The target is a glyoxalase/bleomycin resistance protein/dioxygenase from Bacillota.

Target sequence: MKKSFYPVLMCNKIQEEANFFTDLFDFQEIFTSDWYISLKDNDGFEIAMIDSSHNTIPEQFRKQCEGIILNIEVDDVDTVYSRFMNKNHSLILLDIRNEDYGQRHFMIETPNKNLVDIIQLIQPSYENNKGNQELGENND

Starting nanobody, numbered sequentially along the chain: QVQLQESGGGLVQPGGSLRLSCAASGTMSDILNLGWYRQAPGKERELVASINSEGLTAYAESVEGRFTISRDNVKNTLYLQMNSLKPEDTAMYYCRDNSGRSWGQGTQVTVSS

Computed backbone of the complex, before any changes:
């Protein structure tokens, strides 16, 4: 039986990375050391940061995390966007927009250069009354 | 926000012991994660020891085996027992509510002959 599932980000500056999540979202530090910080929010979601040089990491993997997108699905992406914009405009990598496949989102960079996609689910634009009706079976 | 006040610092000879105390306002059992930090002149503040609400502790390598962190939720007090003190332990010591991100004012520890 699985007890939890969460990413552990390999970071050069773990406290700065943890502060990003605790400042913007309701994560709290539930364990703190000089090489590992564990976060948990009020909904029970978890994320952690580990010093990328720590010897518990196999040597060939000791580097900053890259090549993932951290998805955070929220009830109201515009509220999160306004909170972020009041703090630092220069970290937005994809400005807030609607996608045809049913997301309103924006993407930002964390202090350790991790990509975060902040997402609100919306109705996909291709499934409504915009001429997707199946009435055109004639030969023109 | 929790208010924190350190005490118990002072001058001590190498090999000596001190116990630092940190009094917390409000109910300490509600504080998920507490820590002791220190800052020597000209250096950055560093974590010394931490203890969370489940009793899990962490120590900096330089103090492991010599220092013990503990918390007394009845007295609303965080402790740091420091044994076998060395000159390199000389610093201003701060307690912190790591989950609420608030700091105490600090207490000076000086280890010299």
């Amino acid at each position: 039986m699985k007890k939890s599932f969460y990413p552990v980000l390999m970071c050069n500056k773990i406290q700065e990375e943890a502060n990003f999540f605790t400042d913007l979202f309701d994560f709290q530090e539930i364990f703190t050391s000089d090489w590992y910080i564990s976060l948990k929010d009020n909904d029970g979601f978890e994320i952690a940061m580990i010093d990328s040089s720590h010897n518990t990491i196999p040597e060939q993997f000791r580097k900053q995390c890259e090549g993932i997108i951290l998805n955070i699905e929220v009830d109201d992406v515009d509220t999160v966007y306004s909170r972020f914009m009041n703090k630092n405009h220069s970290l937005i990598l994809l400005d807030i927009r609607n996608e045809d496949y049913g997301q309103r989102h924006f993407m930002i960079e964390t202090p350790n250069k991790n990509l975060v996609d902040i997402i609100q689910l919306i109705q996909p634009s291709y499934e409504n009354n915009k001429g997707n009706q199946e009435l055109g079976e004639n030969n023109d | 926000q929790v208010q924190l006040q350190e005490s118990g610092g002072g001058l001590v000879q190498p090999g000596g012991s001190l116990r630092l105390s940190c009094a917390a306002s409000g109910t300490m059992s509600d504080i998920l994660n507490l820590g002791w930090y220190r800052q020597a002149p000209g250096k950055e503040r560093e974590l010394v020891a931490s203890i969370n609400s489940e009793g899990l502790t962490a120590y900096a390598e330089s103090v492991e085996g010599r220092f013990t962190i503990s918390r007394d939720n009845v007295k609303n007090t965080l402790y740091l027992q420091m044994n076998s003190l060395k000159p390199e332990d000389t610093a201003m010591y701060y307690c912190r509510d790591n989950s609420g991100r608030s700091w105490g004012q600090g207490t000076q520890v000086t280890v010299s002959s």

All structures and changes in binding described here were predicted by computer rather than measured.

With Leu32Ala installed, the nanobody was predicted to be a poorer binder. Its Leu32, in CDR1, had only grazed the target's Gln28, yet the alanine mutant could not be placed on the target with confidence. So light a contact hardly explains this, and the leucine may also have supported the loop's shape. The starting design remained the parent sequence, the best design so far and the basis for the next mutant.

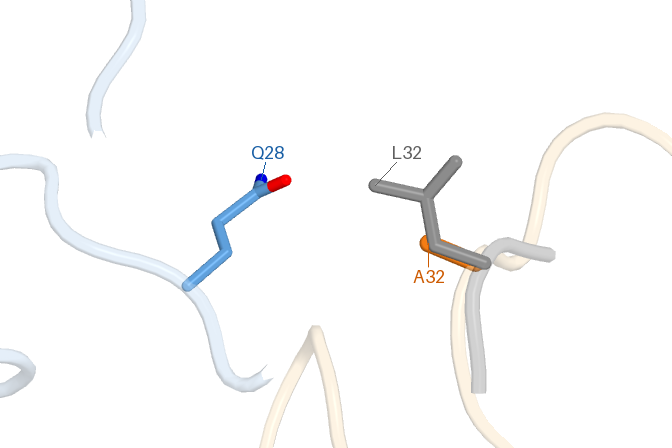
Leu32Ala beside the target's Gln28, with the old side chain in gray, the new one in orange and target residues in blue. These views use one predicted model apiece and draw its polar contacts as dashes; the text counts only contacts that most of the models share.

For Ser53Tyr, predicted binding improved relative to the parent sequence. The serine in CDR2 had made no lasting contact, whereas the tyrosine just reached the target's Ile30, and the binder's Ile31 now rested against that residue too. Better cover for this hydrophobic side chain may have accounted for the gain. The mutant became the parent sequence.

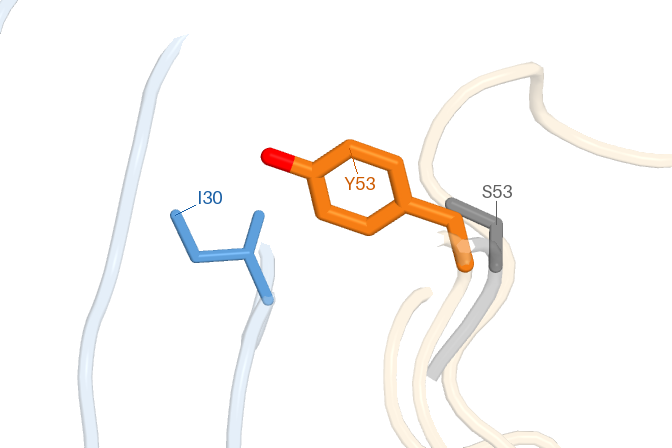
Ser53Tyr and the target's Ile30.

The modeled grip of the Leu34Pro+Tyr53Asp+Leu56Arg mutant loosened sharply, and no reliable complex emerged. In the parent sequence, the binder's Leu34 had made no regular contact, Tyr53 had brushed the target's Ile30, and Leu56 had lain against the target's Phe31. Proline can disrupt a strand, and arginine puts a charge where a greasy side chain met an aromatic ring, but the effects could not be separated.

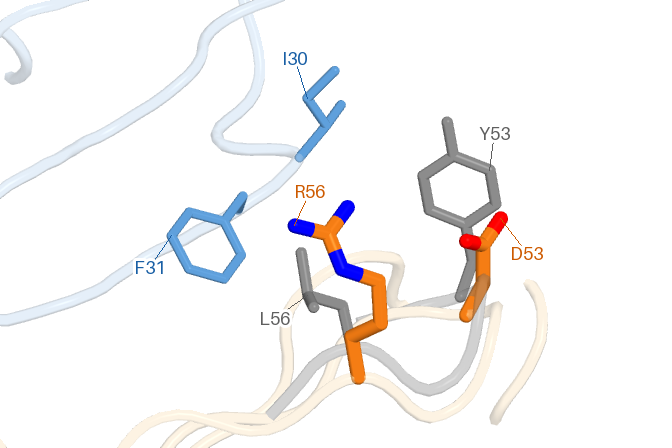
Leu56Arg and Tyr53Asp near the target's Ile30 and Phe31, with the mutant laid onto the parent's pose.

The model suggested that Asn98Ser, in CDR3, hindered recognition of the target. The asparagine had leaned on the target's Thr32, while the serine met the target's Gln28 and made a backbone-to-backbone hydrogen bond with Glu29. New contacts appeared elsewhere, including hydrogen bonds from the binder's Arg96 and Ser99 to the target's Asn19 and Thr22, respectively. However, the binder's Ile31 left the target's Ile30, and its Asn33 lost a hydrogen bond to the Glu29 backbone. The rearrangement apparently cost more than it returned, and Asn98 stayed.

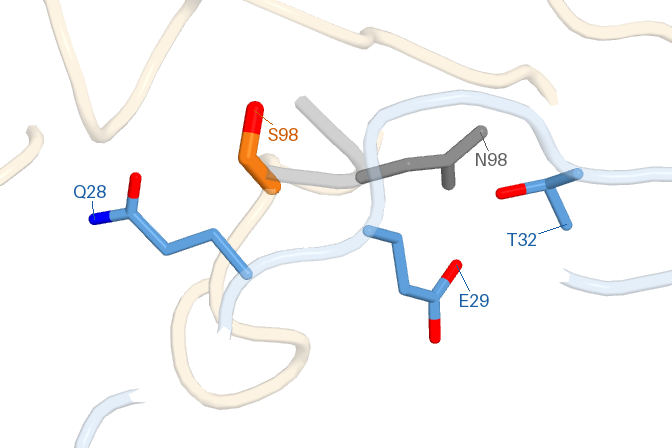
Asn98Ser with the target's Gln28, Glu29 and Thr32.

Ile31Asn+Asn52Glu was modeled next, and it appeared to impair binding. The new Asn31 kept the contact with the target's Ile30 and added a hydrogen bond to its Gln28. In CDR2, though, Glu52 only skimmed the target's Ile30 and Phe31, where Asn52 had hydrogen-bonded to the Ile30 backbone. The binder's Asn33 also stopped packing against the target's Glu29. Unlike asparagine, a charged glutamate cannot donate a hydrogen bond from its side chain, which may have mattered here. Neither change was kept.

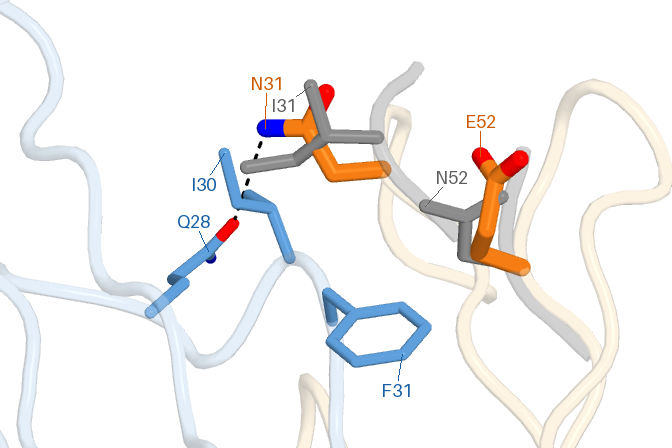
Ile31Asn and Asn52Glu with the target's Gln28, Ile30 and Phe31.

With Tyr53Asp+Arg101Lys in place, the nanobody was predicted to be a better binder. In CDR3, Lys101 preserved the arginine's salt bridge to the target's Asp23 and hydrogen-bonded to the neighboring helix residue Thr22, against which the arginine had simply packed. Asp53 made no persistent contact, and the binder's Ile31 came away from the target's Ile30, so covering that residue more fully was evidently optional. The lysine's polar contacts offer a plausible explanation, although it was not tested alone. Both changes entered the parent sequence.

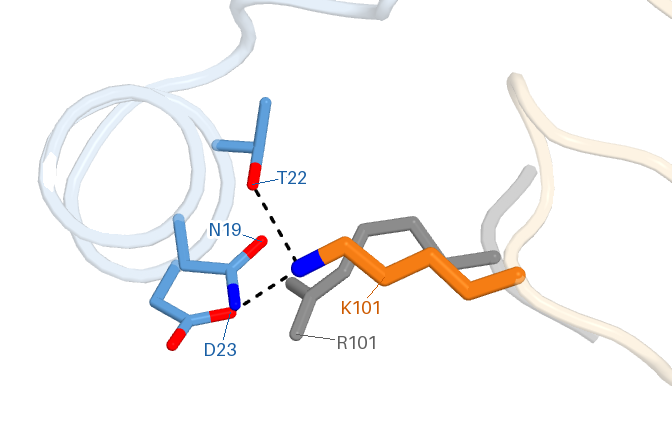
Arg101Lys with the target's Asn19, Thr22 and Asp23.

For Ser99Thr+Lys101Pro, computed binding deteriorated. The binder's Thr99 settled against the target's Gln28, which the serine had only brushed along with Glu29. Pro101, with neither a charge nor a hydrogen-bond donor, lost the links to the target's Asp23 and Thr22. Giving up this hold on the helix was the likelier cause, and the parent sequence stood.

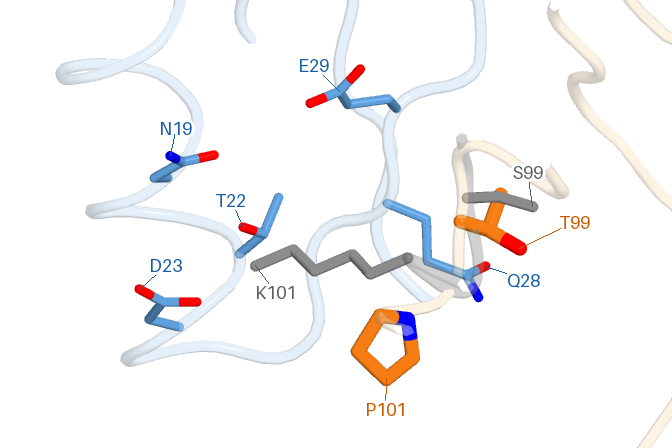
Lys101Pro and Ser99Thr with the target's Asn19, Thr22, Asp23, Gln28 and Glu29.

The predicted grip of the Arg96Lys+Asn98Asp+Lys101Tyr mutant weakened greatly, leaving no dependable pose. The binder's Arg96 and Asn98 had both lightly touched the target's Glu29, with Asn98 also near its Thr32. Tyrosine could not replace the salt bridge from Lys101 to the target's Asp23, and Asp98 brought a negative charge toward Glu29. Together, these changes probably made CDR3 a poor match for an acidic surface.

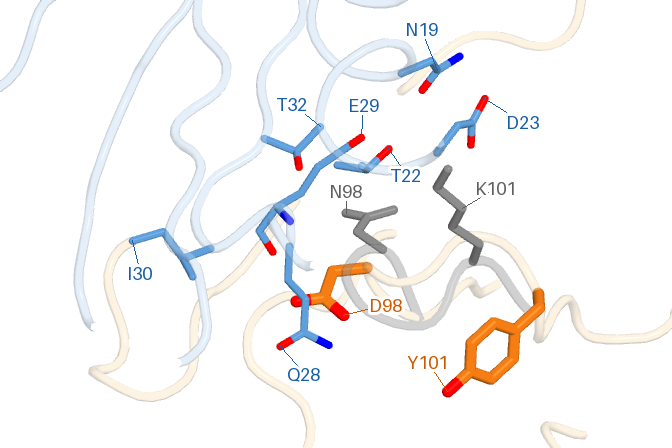
Lys101Tyr and Asn98Asp, laid onto the parent's pose, with the target's Asn19, Thr22, Asp23 and Gln28 to Ile30, plus Thr32.

According to the model, Asn33Ile+Ser50Asn severely hindered recognition, and the binder's position became uncertain. Its Asn33, in CDR1, had lain along the target's strand from Glu29 to Phe31, hydrogen-bonding to the Glu29 backbone and to Thr32. Its Ser50, in CDR2, had bonded to the backbone of that same threonine. Isoleucine has no polar group to offer, and asparagine may have been too large for the serine's place. The pair was discarded.

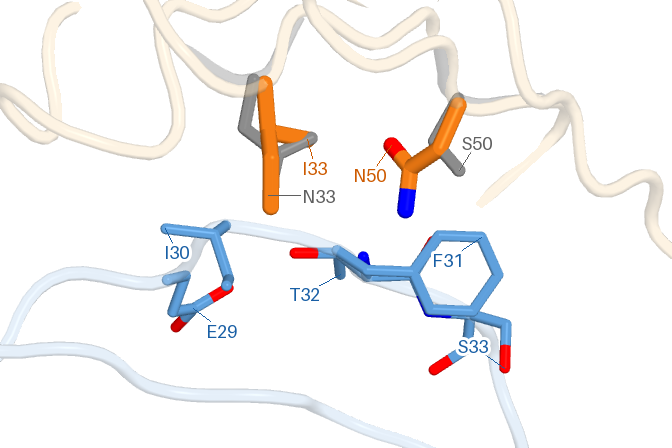
Asn33Ile and Ser50Asn, laid onto the parent's pose, along the target's Glu29 to Ser33.

Modeling Asn33Ser+Ala58Asn indicated impaired binding. The binder's Ser33 retained the hydrogen bond to the target's Thr32 but gave up the asparagine's other contacts. In CDR2, Asn58 sat against the target's Phe31 and Ser33, as alanine had. The binder's Leu32 gained packing on the target's Gln28 and Ile30, and its Asn98 gained a hydrogen bond to Thr32. The contacts did not reveal which change was responsible, and neither was adopted.

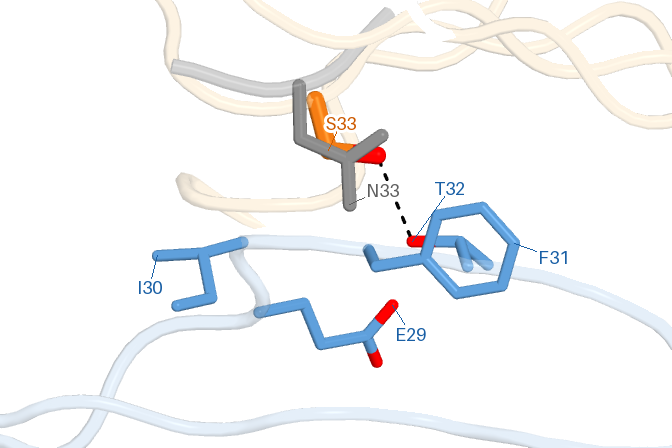
Asn33Ser with the target's Glu29, Ile30, Phe31 and Thr32.

With Asn33Arg+Asn52Trp installed, the nanobody was expected to be a far poorer binder, and it found no convincing pose. Both asparagines had hydrogen-bonded to the backbone of the target's strand, Asn33 at Glu29 and Asn52 at Ile30. Such bonds require a close approach, which the much bulkier replacements may have prevented.

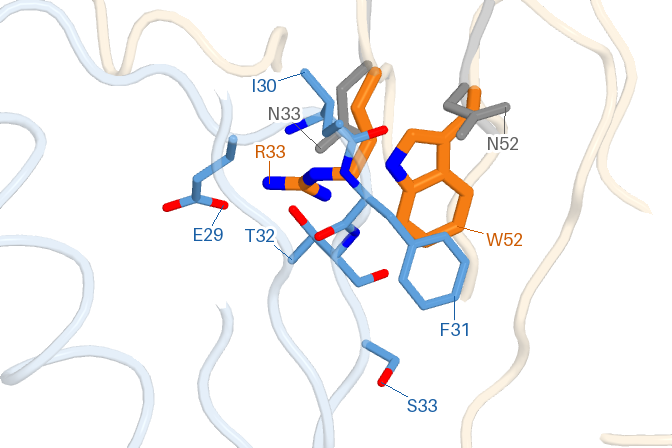
Asn33Arg and Asn52Trp, laid onto the parent's pose, along the target's Glu29 to Ser33.

For Asn33Asp+Lys101Arg, predicted binding fell below that of the parent sequence. The binder's Arg101 kept the salt bridge to the target's Asp23 and engaged Thr22 through hydrogen bonds and packing. Asp33 bonded to the target's Thr32 and lay against Ile30 and Phe31, while the binder's Leu32 gained contact with Gln28 and Ile30. But Asp33 also lost the bond to the backbone of the target's Glu29 and placed a like charge close to that residue. Repulsion may have outweighed the added contacts, and the mutant was set aside.

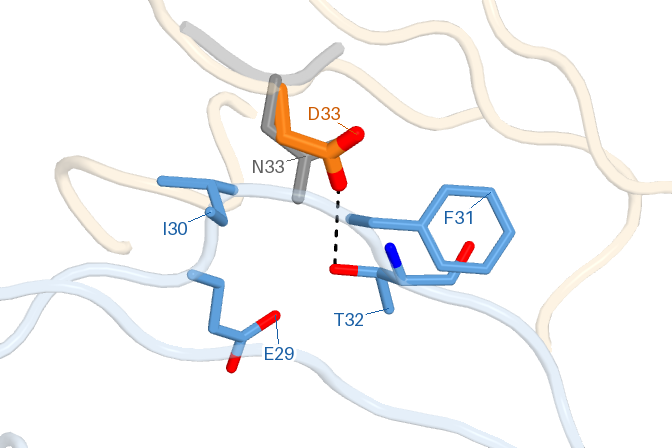
Asn33Asp with the target's Glu29, Ile30, Phe31 and Thr32.

The computed grip of the Ser50Asp+Leu56Tyr+Arg96Thr mutant slackened drastically, with no trustworthy complex to inspect. The changes replaced the binder's serine that bonded to the target's Thr32 backbone, the leucine on its Phe31, and the arginine at the edge of its Glu29. Burying an aspartate against a backbone could be costly, and tyrosine might have crowded the phenylalanine, but no single change could be blamed.

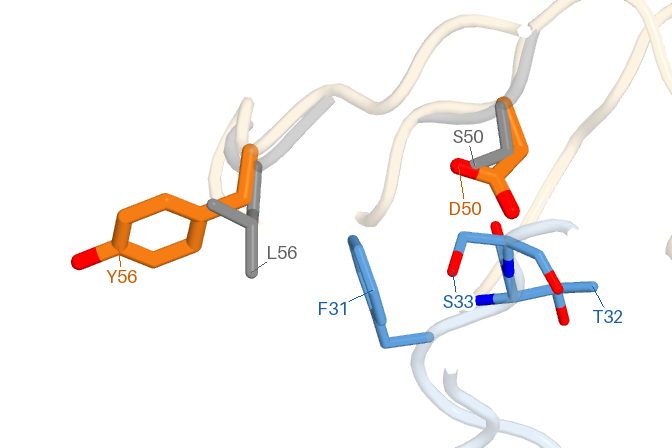
Leu56Tyr and Ser50Asp, laid onto the parent's pose, with the target's Phe31, Thr32 and Ser33.

The model suggested that Asn33Ser+Leu34Val+Arg96Lys enhanced recognition of the target. The binder's Ser33 touched less of the strand than asparagine had, but still packed against the target's Glu29 and hydrogen-bonded to Thr32. Neither Val34 nor Lys96 made a sustained contact. Nearby, the binder's Leu32 settled onto the target's Gln28, while its Asn98 packed against Glu29 and bonded to Thr32. The smaller serine may have let its neighbors move in. Since it had also appeared in a weaker mutant alongside Ala58Asn, its value seemed to depend on the accompanying changes. All three were carried into the parent sequence.

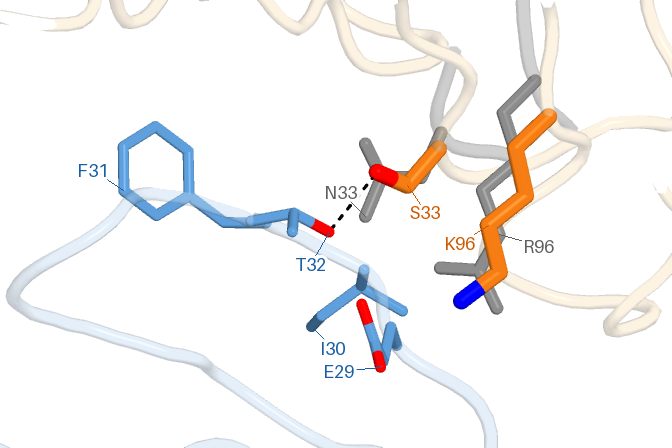
Asn33Ser and Arg96Lys with the target's Glu29, Ile30, Phe31 and Thr32.

When Ser33Lys+Thr57Ala+Asn98Ile was modeled, binding appeared badly impaired and the pose was unresolved. The binder's Ser33 and Asn98 had each packed against the target's Glu29 and hydrogen-bonded to its Thr32, whereas Thr57 had merely skirted the target's Phe31. A long lysine and a nonpolar isoleucine were probably unable to reproduce that close polar fit, and the parent sequence was retained.

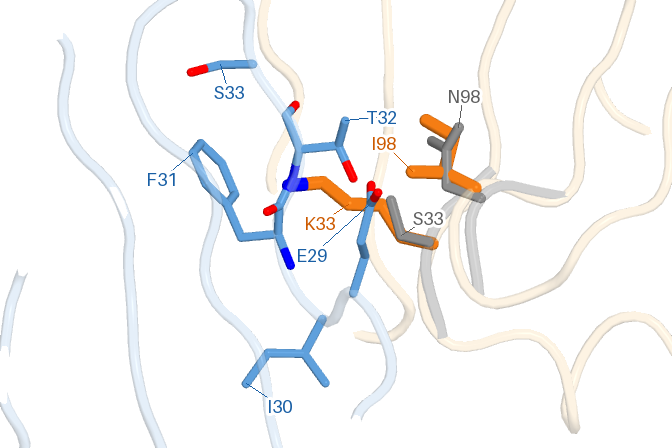
Ser33Lys and Asn98Ile, laid onto the parent's pose, along the target's Glu29 to Ser33.

Carrying Asn52Thr+Leu56Arg, the nanobody was predicted to be a much weaker binder, without a well-defined position on the target. Threonine may have been too short to repeat the bond from the binder's Asn52 to the target's Ile30 backbone. Arginine again displaced the leucine on the target's Phe31. Both mutants containing Leu56Arg fared very poorly, although neither isolated it.

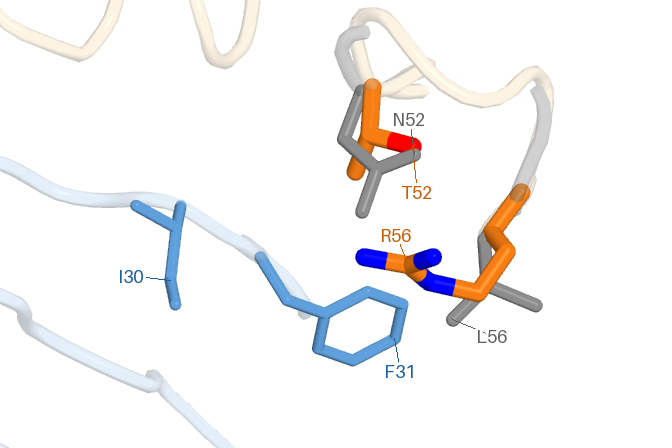
Leu56Arg and Asn52Thr, laid onto the parent's pose, with the target's Ile30 and Phe31.

For Leu32Phe+Ser33Ala+Ala58Lys, predicted binding deteriorated steeply, and no credible complex formed. Alanine removed the hydroxyl with which the binder's Ser33 had bonded to the target's Thr32. The other changes added bulk where the binder's Leu32 had met the target's Gln28 and Ile30, and where its Ala58 had met the target's Phe31 and Ser33. Crowding and the missing bond could both have contributed.

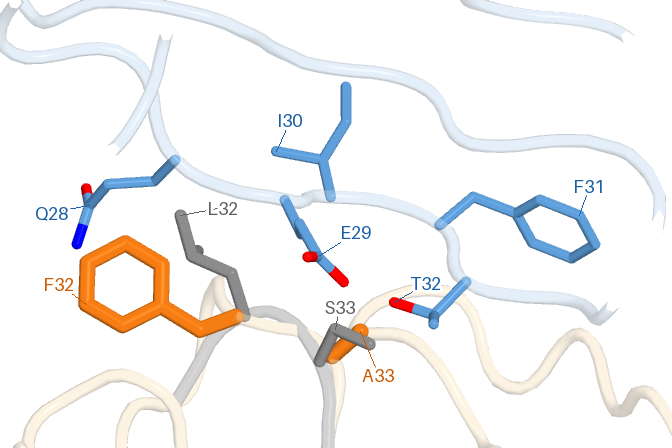
Leu32Phe and Ser33Ala, laid onto the parent's pose, along the target's Gln28 to Thr32.

The modeled grip of the Ala58Gly mutant loosened. The binder's alanine had fitted against the target's Phe31 and Ser33, while glycine kept only a faint contact with Phe31. This single change suggested that even a methyl group was useful here, though glycine's extra flexibility may also have played a part. Ala58 stayed.

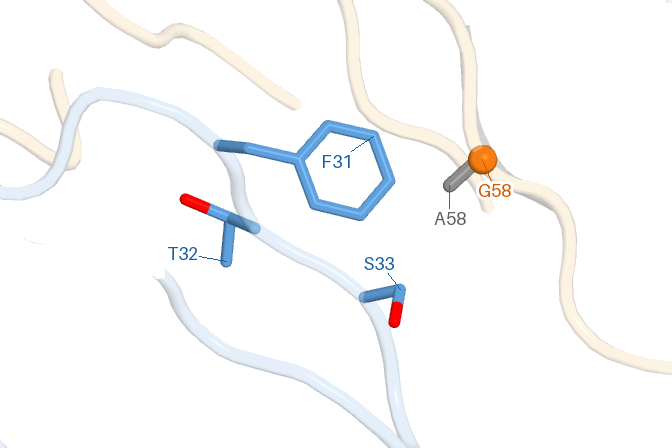
Ala58Gly with the target's Phe31, Thr32 and Ser33.

The best design overall combined Asn33Ser+Leu34Val+Ser53Asp+Arg96Lys+Arg101Lys. It was predicted to bind far better than the starting nanobody, with moderate confidence in the modeled interface.

Final sequence: QVQLQESGGGLVQPGGSLRLSCAASGTMSDILSVGWYRQAPGKERELVASINDEGLTAYAESVEGRFTISRDNVKNTLYLQMNSLKPEDTAMYYCKDNSGKSWGQGTQVTVSS

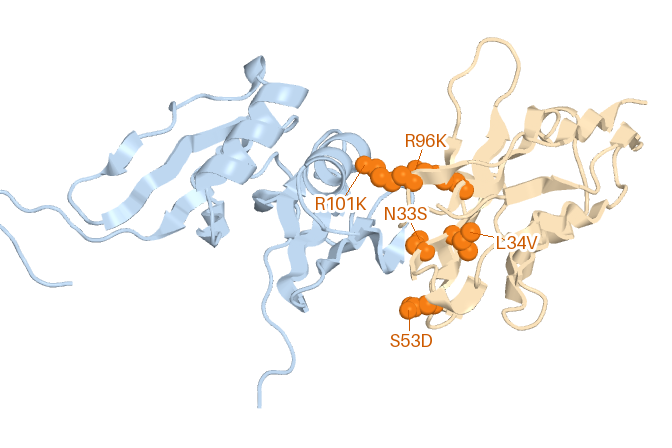
The final complex, with the target in pale blue, the binder in pale orange and side chains that differ from the start as orange spheres.

The predictions favor a binder that lies closely along the target's strand from Gln28 to Thr32 and also holds the helix at Thr22 and Asp23. Compact polar side chains suit the strand. The binder's Ser33, Ser50 and Asn98 converge on the target's Thr32, while its Asn52 and Ser99 bond to the backbone at Ile30 and Glu29, respectively. For the helix, the models favor a positive charge at binder position 101, with lysine in the best design.

Modest hydrophobic side chains complete the predicted fit. The binder's Leu32 covers the target's Gln28 and Ile30, its Leu56 and Ala58 meet Phe31, and its framework Leu47 rests on the target's Thr32 and Ser33.

The predictions argue against trimming the binder's Leu32 or Ala58, or swapping its Asn98 for serine. Less directly, because the evidence came from combined changes, they also disfavor bulky residues at binder positions 33, 50 and 52, acidic groups near the target's Glu29, a charge against its Phe31, and loss of the salt bridge to its Asp23.